The target is a leucine rich repeat variant from Bifidobacterium.

Target sequence: MAEGRAPPPEPPLVPTALMATDPETDPSILWTIAREEPRLRRWLVANPAASPALLETVSQLGGPGVRRALEVLLDEGDGNQSSLSSSTAKA

Starting nanobody, numbered sequentially along the chain: QVQLVESGGGLVQAGGSLRLSCTASGRTISSFIMAWFRQAPGKERDRVSAIAWSGDTTWYHDSVKGRFTISRDNAKNTVYLQMNSLKPEDTAVYYCAASEGVIVRYEEDYDYWGQGTQVTVSS

All structures and outcomes described here were computed, and none was measured in an experiment.

The first step changed the binder's threonine 57 to leucine and tyrosine 106 to asparagine. The variant underperformed the starting design in silico by a wide margin. Thr57, in CDR2, had rested against the target's Arg67, Leu70 and Glu71, while Tyr106, in CDR3, had no stable contact. The new complex could not be modelled reliably, so the contacts offered no explanation, and the starting design remained the running best.

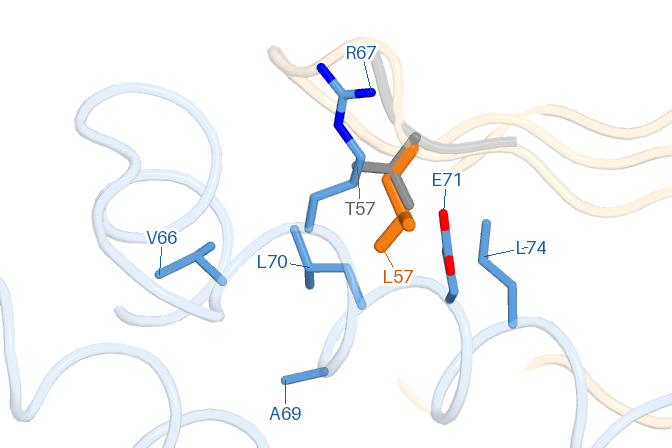
Threonine 57 to leucine, laid onto the earlier pose near the target's Arg67, Leu70 and Glu71, with the old side chain gray, the new one orange and target residues blue. Here and below, any dashes link polar atoms that lie close in one sampled model; the text counts only contacts that most of the models share.

The second step replaced tryptophan 53 with histidine and tryptophan 59 with lysine, and it fell far below the running best. Both are CDR2 positions. Trp53 had covered the target's Leu55, Glu56 and Ser59, and Trp59 had lain against Leu74 and Asp75, hydrogen bonding to the latter. No dependable binding mode emerged, plausibly because two broad aromatic surfaces were removed at once.

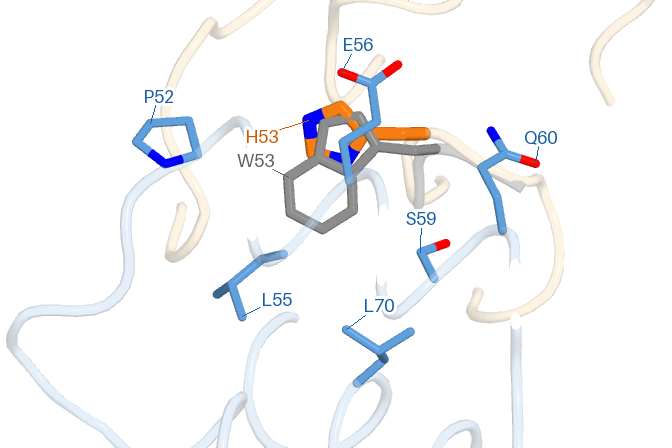
Tryptophan 53 to histidine, laid onto the earlier pose beside the target's Leu55, Glu56 and Ser59.

Next came serine 30 to leucine with tryptophan 59 to leucine. This pair heavily underperformed in silico. Ser30, in CDR1, had only grazed the target's Glu56, whereas Trp59 had been well engaged with Leu74 and Asp75. Leucine is hydrophobic but lacks a flat ring and a side-chain hydrogen-bond donor. That may have mattered at 59, although the variant's placement was too uncertain to tell.

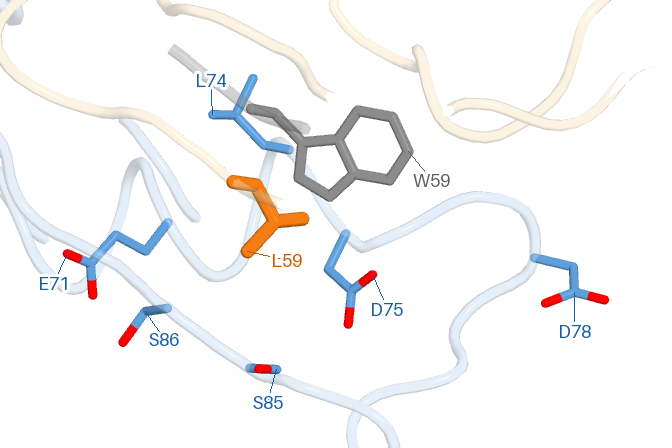
Tryptophan 59 to leucine, with the target's Glu71, Leu74 and Asp75.

Step four combined isoleucine 51 to valine with threonine 57 to tryptophan, and the result was much poorer than the running best. Ile51, in CDR2, had made marginal contact with the target's Leu74. A tryptophan at 57 may have been hard to fit against the helix carrying Arg67, Leu70 and Glu71, but no trustworthy pose was available to show it.

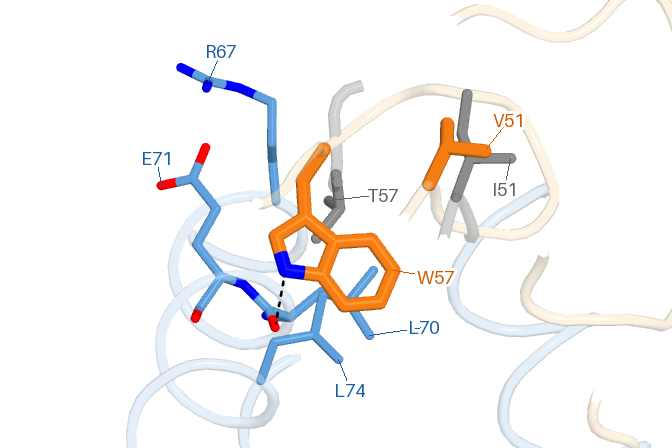
Threonine 57 to tryptophan and isoleucine 51 to valine, with the target's Arg67, Leu70, Glu71 and Leu74.

In step five, threonine 57 went to glutamine and arginine 105 to tyrosine. The design underperformed severely. Arg105, in CDR3, had lain along the target's Glu76 and Gly77 and hydrogen bonded to the Glu76 backbone. The variant was modelled in a different pose, with Gln57 against the target's Leu13 and Tyr105 against Leu13, Val14, Pro15 and Met19. These new hydrophobic contacts evidently did not make up for those left behind.

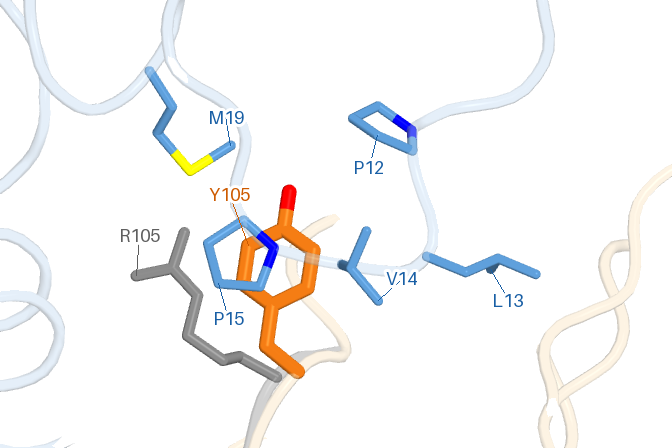
Arginine 105 to tyrosine, with the old binder laid onto the new pose near the target's Leu13, Val14, Pro15 and Met19.

The sixth step changed glycine 101 to leucine and valine 102 to leucine, and it too scored far below the running best. In CDR3, Gly101 had brushed the target's Pro52, and Val102 had nestled against Pro52 and Leu55. The enlarged loop could not be placed with confidence. Crowding is one possible cause, and the loss of glycine's backbone freedom is another.

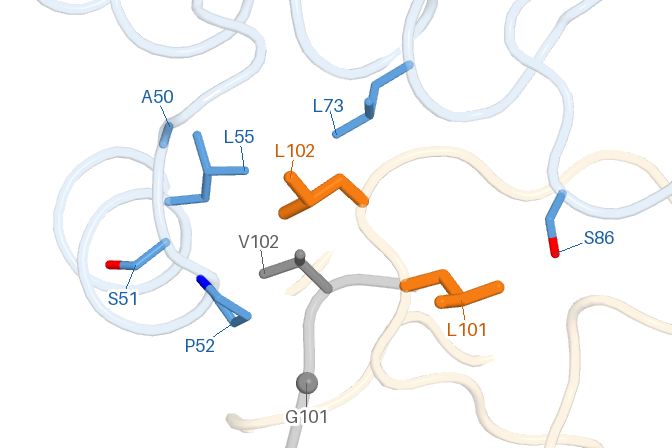
Valine 102 to leucine and glycine 101 to leucine, with the target's Pro52, Leu55 and Leu73.

Aspartate 56 to glutamate was then paired with arginine 105 to tyrosine. A large drop in silico followed, with no reliable pose. Asp56, in CDR2, had been in slight contact with the target's Arg67, and glutamate preserved its charge. Tyrosine at 105 had now appeared in two poor variants, which suggested that it suited the acidic surroundings of the target's Glu76 less well than arginine, though it was never tested alone.

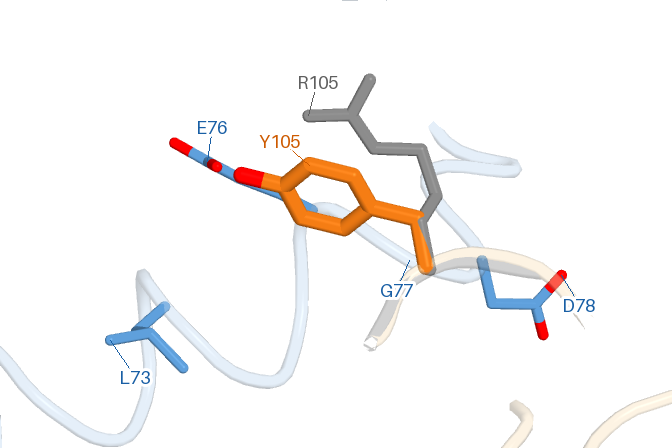
Arginine 105 to tyrosine, laid onto the earlier pose beside the target's Glu76, Gly77 and Asp78.

Step eight made two replacements, threonine 57 to serine and glycine 101 to histidine. The running best outperformed this variant by a long way. Serine removed only a methyl group from the side chain facing the target's Leu70, while histidine added a ring near Pro52. No convincing complex was obtained. As in step six, filling the glycine position was a possible cause, but the paired replacements could not be separated.

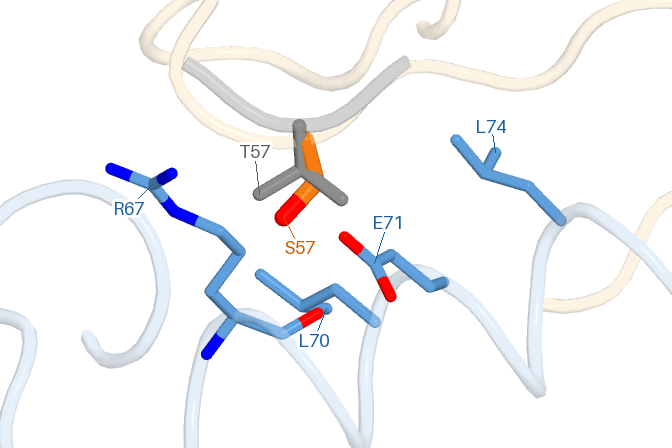
Threonine 57 to serine, laid onto the earlier pose near the target's Arg67, Leu70 and Glu71.

The ninth step changed serine 30 to aspartate and isoleucine 103 to arginine. It outperformed the running best in silico. Asp30 grazed the target's Glu56 just as serine had. In CDR3, Ile103 had lacked a steady partner, and Arg103 now just reached Glu76. A positive charge near the target's acidic Asp75, Glu76 and Asp78 was a reasonable source of the gain, though such light contacts could not establish it. Both replacements were carried forward.

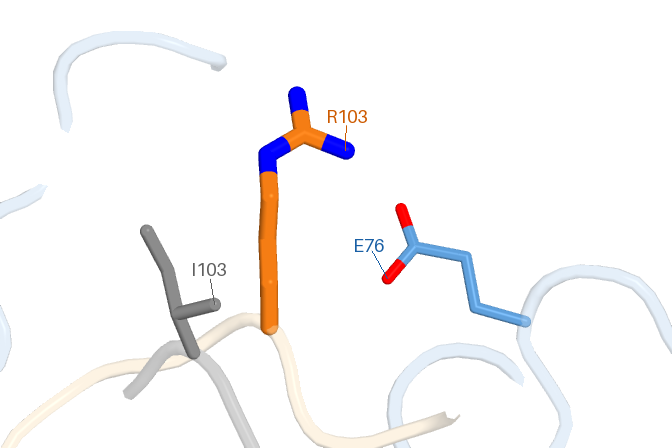
Isoleucine 103 to arginine, with the target's Glu76.

In step ten, alanine 52 became lysine and tryptophan 53 became tyrosine. The variant underperformed the new running best by a large margin. Ala52, in CDR2, had lightly touched the target's Ser59 and Leu74, so a long, charged side chain may have found little room there. Tyrosine kept an aromatic ring at 53, but a smaller one to cover Leu55, Glu56 and Ser59. The pose was too uncertain to distinguish these effects.

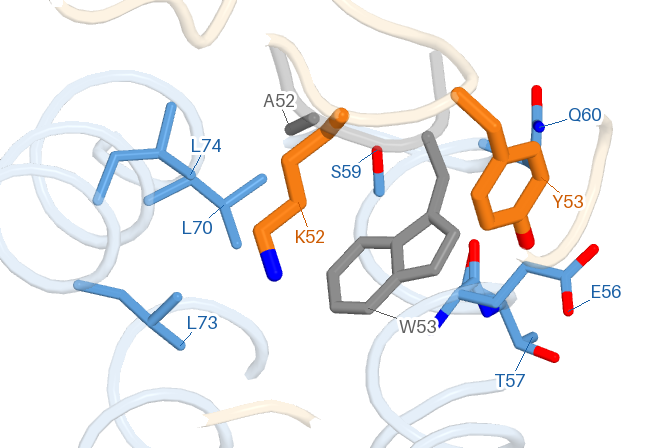
Tryptophan 53 to tyrosine and alanine 52 to lysine, laid onto the earlier pose near the target's Glu56, Ser59 and Leu74.

Step eleven took serine 54 to histidine and threonine 57 to alanine, and the design outperformed the running best. In CDR2, Ser54 had touched the target's Ser59 and Gln60, hydrogen bonding to Ser59 through both backbone and side chain. His54 kept the backbone bond and extended the contact to Glu56. Ala57 retained only Leu70 of threonine's partners, while the neighbouring Asp56 gained a salt bridge with the target's Arg67. These gains apparently outweighed a close approach between the like charges of the binder's Asp30 and the target's Glu56. Both replacements were kept, with the credit undivided.

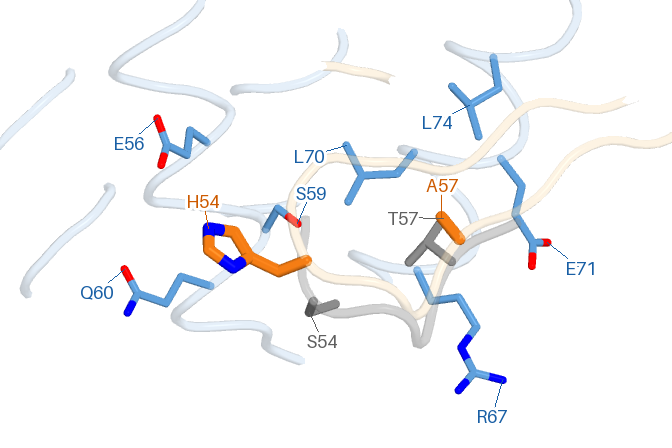
Serine 54 to histidine and threonine 57 to alanine, with the target's Glu56, Ser59, Gln60, Arg67 and Leu70.

The twelfth step tried tryptophan 59 to tyrosine and arginine 105 to histidine. Its performance in silico was about level with the running best. Tyr59 still lay against the target's Leu74 and Asp75, though without the hydrogen bond. His105 settled against Glu76 and Gly77, where Arg105 had by then been only skimming Asp75 and Glu76. Set beside the lysine and leucine variants, this suggested that an aromatic ring mattered more at 59 than the hydrogen bond did. Neither replacement was kept.

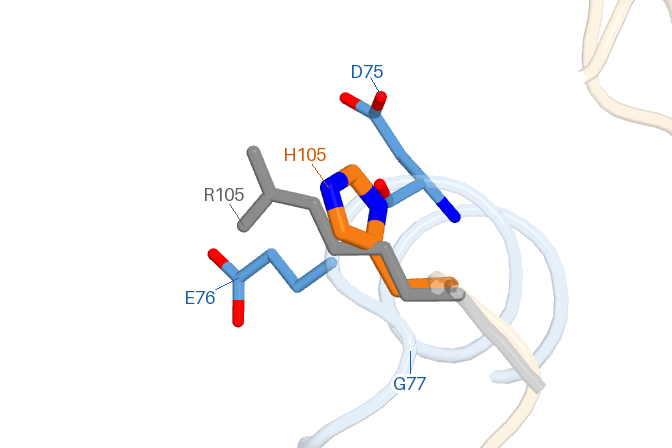
Arginine 105 to histidine, with the target's Asp75, Glu76 and Gly77.

Tyrosine 106 to phenylalanine and aspartate 109 to alanine made up step thirteen, which outperformed the running best. Neither CDR3 residue had held a steady contact before. The pose shifted, bringing Phe106 against the target's Gly77, Val102 against Leu73, and Arg103 against Leu73 and Glu76. Val104 lost its contact with the target's Leu74, and Asp30 was no longer close to the like charge of Glu56. Ala109 still had no stable partner, so any contribution was probably indirect, through loop shape or reduced negative charge. Both replacements were carried forward.

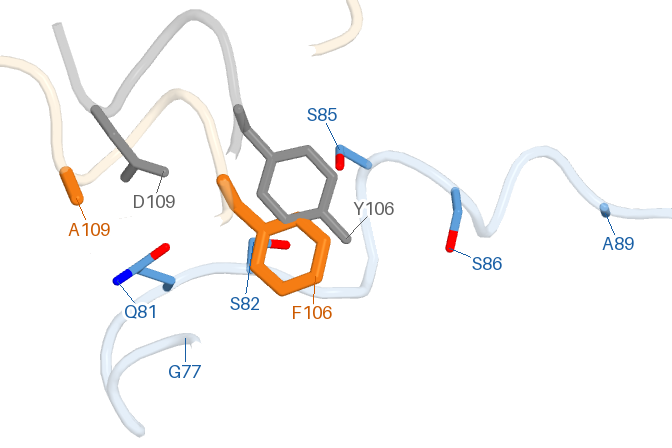
Tyrosine 106 to phenylalanine and aspartate 109 to alanine, with the target's Gly77, Gln81 and Ser82.

Step fourteen changed isoleucine 33 to methionine and tryptophan 53 to asparagine. The variant underperformed greatly and could not be positioned reliably. Ile33, in CDR1, had pressed against the target's Leu74, and Trp53 now spanned Leu73 as well as Leu55, Glu56 and Ser59. A small polar amide seemed a poor substitute over those leucines, although the more flexible methionine may also have contributed.

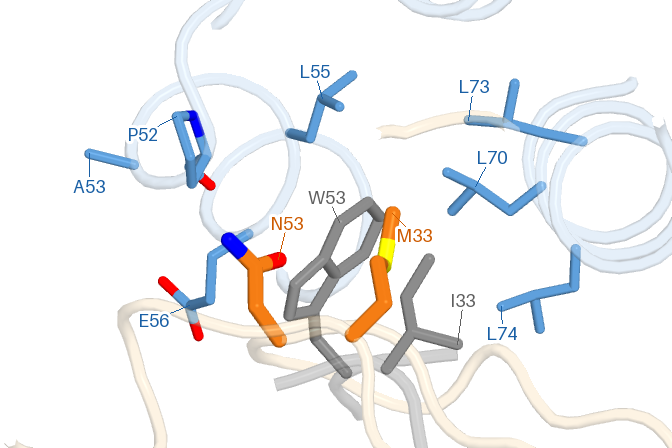
Tryptophan 53 to asparagine and isoleucine 33 to methionine, with the target's Leu55, Glu56, Leu73 and Leu74.

In step fifteen, histidine 54 was returned to serine and arginine 103 was changed to aspartate. The running best clearly outperformed this design. Arg103 had lain along the target's Leu73, Glu76 and Gly77, with a salt bridge to Glu76 and a backbone hydrogen bond to Asp78. Asp103 only brushed Gly77, as might be expected of an acid beside an acidic loop. The binder's Trp53 and Val102 also lost Leu73, and Val104 lost its backbone bond to Glu76, although Arg105 gained Gly77. Ser54 recovered side-chain hydrogen bonding to the target's Ser59 but gave up Glu56.

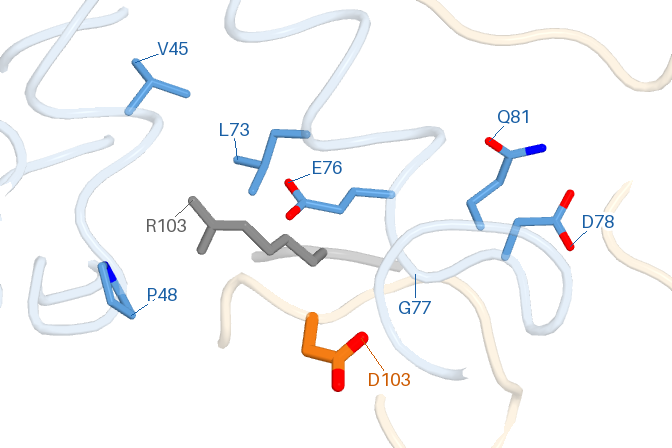
Arginine 103 to aspartate, with the target's Leu73, Glu76, Gly77 and Asp78.

The sixteenth step replaced tryptophan 53 with leucine and arginine 105 with phenylalanine, and it underperformed sharply in silico. In the running best, Arg105 formed a salt bridge with the target's Asp75 and a backbone hydrogen bond with Glu76. Phenylalanine could not supply that charge, and leucine offered less surface than Trp53 had spread across Leu55 and Leu73. Either loss might explain why no credible pose was found.

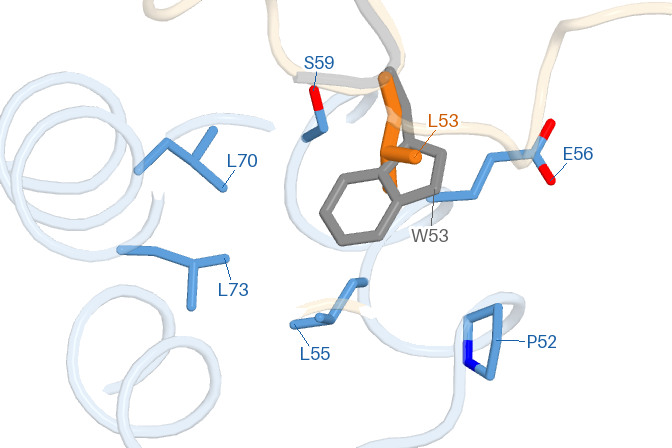
Tryptophan 53 to leucine, with the target's Leu55, Glu56, Ser59 and Leu73.

Step seventeen paired histidine 54 to serine with arginine 103 to tyrosine. It plainly underperformed the running best. Tyr103 lay against the target's Leu73, Gly77 and Asp78, but lacked arginine's salt bridge to Glu76 and backbone bond to Asp78. Ser54 again exchanged the Glu56 contact for more hydrogen bonding to Ser59, and the binder's Trp53 picked up Leu70. Because this step and step fifteen both removed His54 and Arg103, neither showed which loss mattered more.

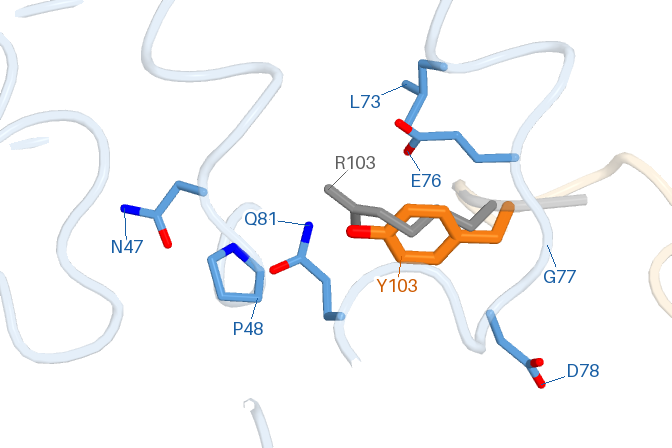
Arginine 103 to tyrosine, with the target's Leu73, Glu76, Gly77 and Asp78.

Step eighteen combined tryptophan 53 to threonine with arginine 103 to tyrosine. This variant fell far short of the running best, and its placement was unreliable. Tyr103 had been compatible with a defined pose and a smaller decline in the previous step. That pointed to the loss of Trp53, and its cover of the target's Leu55, Glu56, Ser59 and Leu73, as the likelier cause.

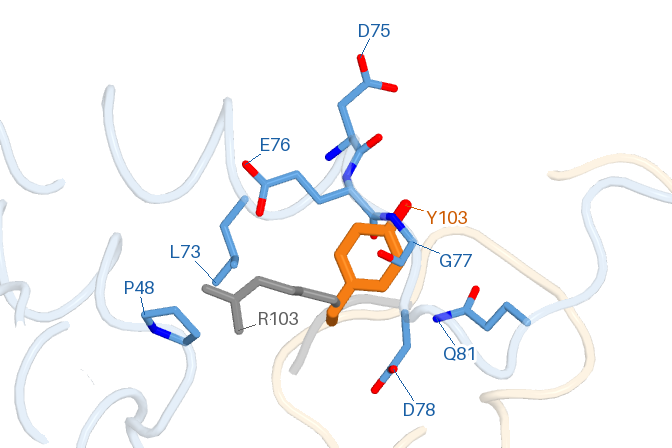
Arginine 103 to tyrosine, laid onto the earlier pose near the target's Leu73, Glu76 and Asp78.

The best design overall came from step thirteen. It carried serine 30 to aspartate, serine 54 to histidine, threonine 57 to alanine, isoleucine 103 to arginine, tyrosine 106 to phenylalanine and aspartate 109 to alanine. It far outperformed the starting design in silico, and its interface was predicted with confidence.

Its sequence: QVQLVESGGGLVQAGGSLRLSCTASGRTIDSFIMAWFRQAPGKERDRVSAIAWHGDATWYHDSVKGRFTISRDNAKNTVYLQMNSLKPEDTAVYYCAASEGVRVRFEEAYDYWGQGTQVTVSS

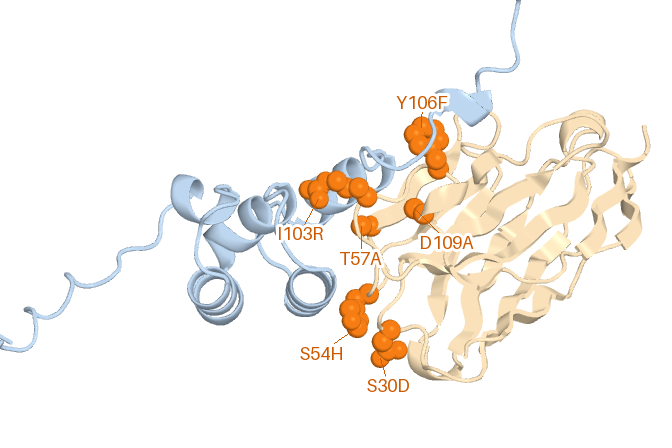
The whole final complex, with the target pale blue, the binder pale orange and the side chains that differ from the start as orange spheres.

The predictions favored a binder that covered the target's helical leucines with aromatic and hydrophobic side chains. Tryptophan at 53 lay over Leu55 and Leu73, and every variant lacking it did much worse, though always with a second replacement present. Position 59 appeared to need an aromatic ring, tryptophan or tyrosine, against Leu74 and Asp75. The binder's Ile33 and Val102 completed this hydrophobic patch, and its framework Arg47 hydrogen bonded to the backbone of Leu74.

Around that patch, the predictions favored complementary charges. The binder's Arg103 and Arg105 paired with the target's Glu76 and Asp75, while the CDR3 backbone hydrogen bonded to Glu76 and Asp78, and Phe106 rested on Gly77. In CDR2, the preferred combination was histidine at 54 against Glu56, Ser59 and Gln60, aspartate at 56 beside Arg67, and alanine at 57 against Leu70.

On the evidence of paired replacements, the predictions argued against smaller side chains at 53, non-aromatic ones at 59, and bulk at 52, 57, 101 or 102. They also disfavored aspartate or tyrosine at 103, and tyrosine or phenylalanine at 105, where the binder faced the target's acidic stretch.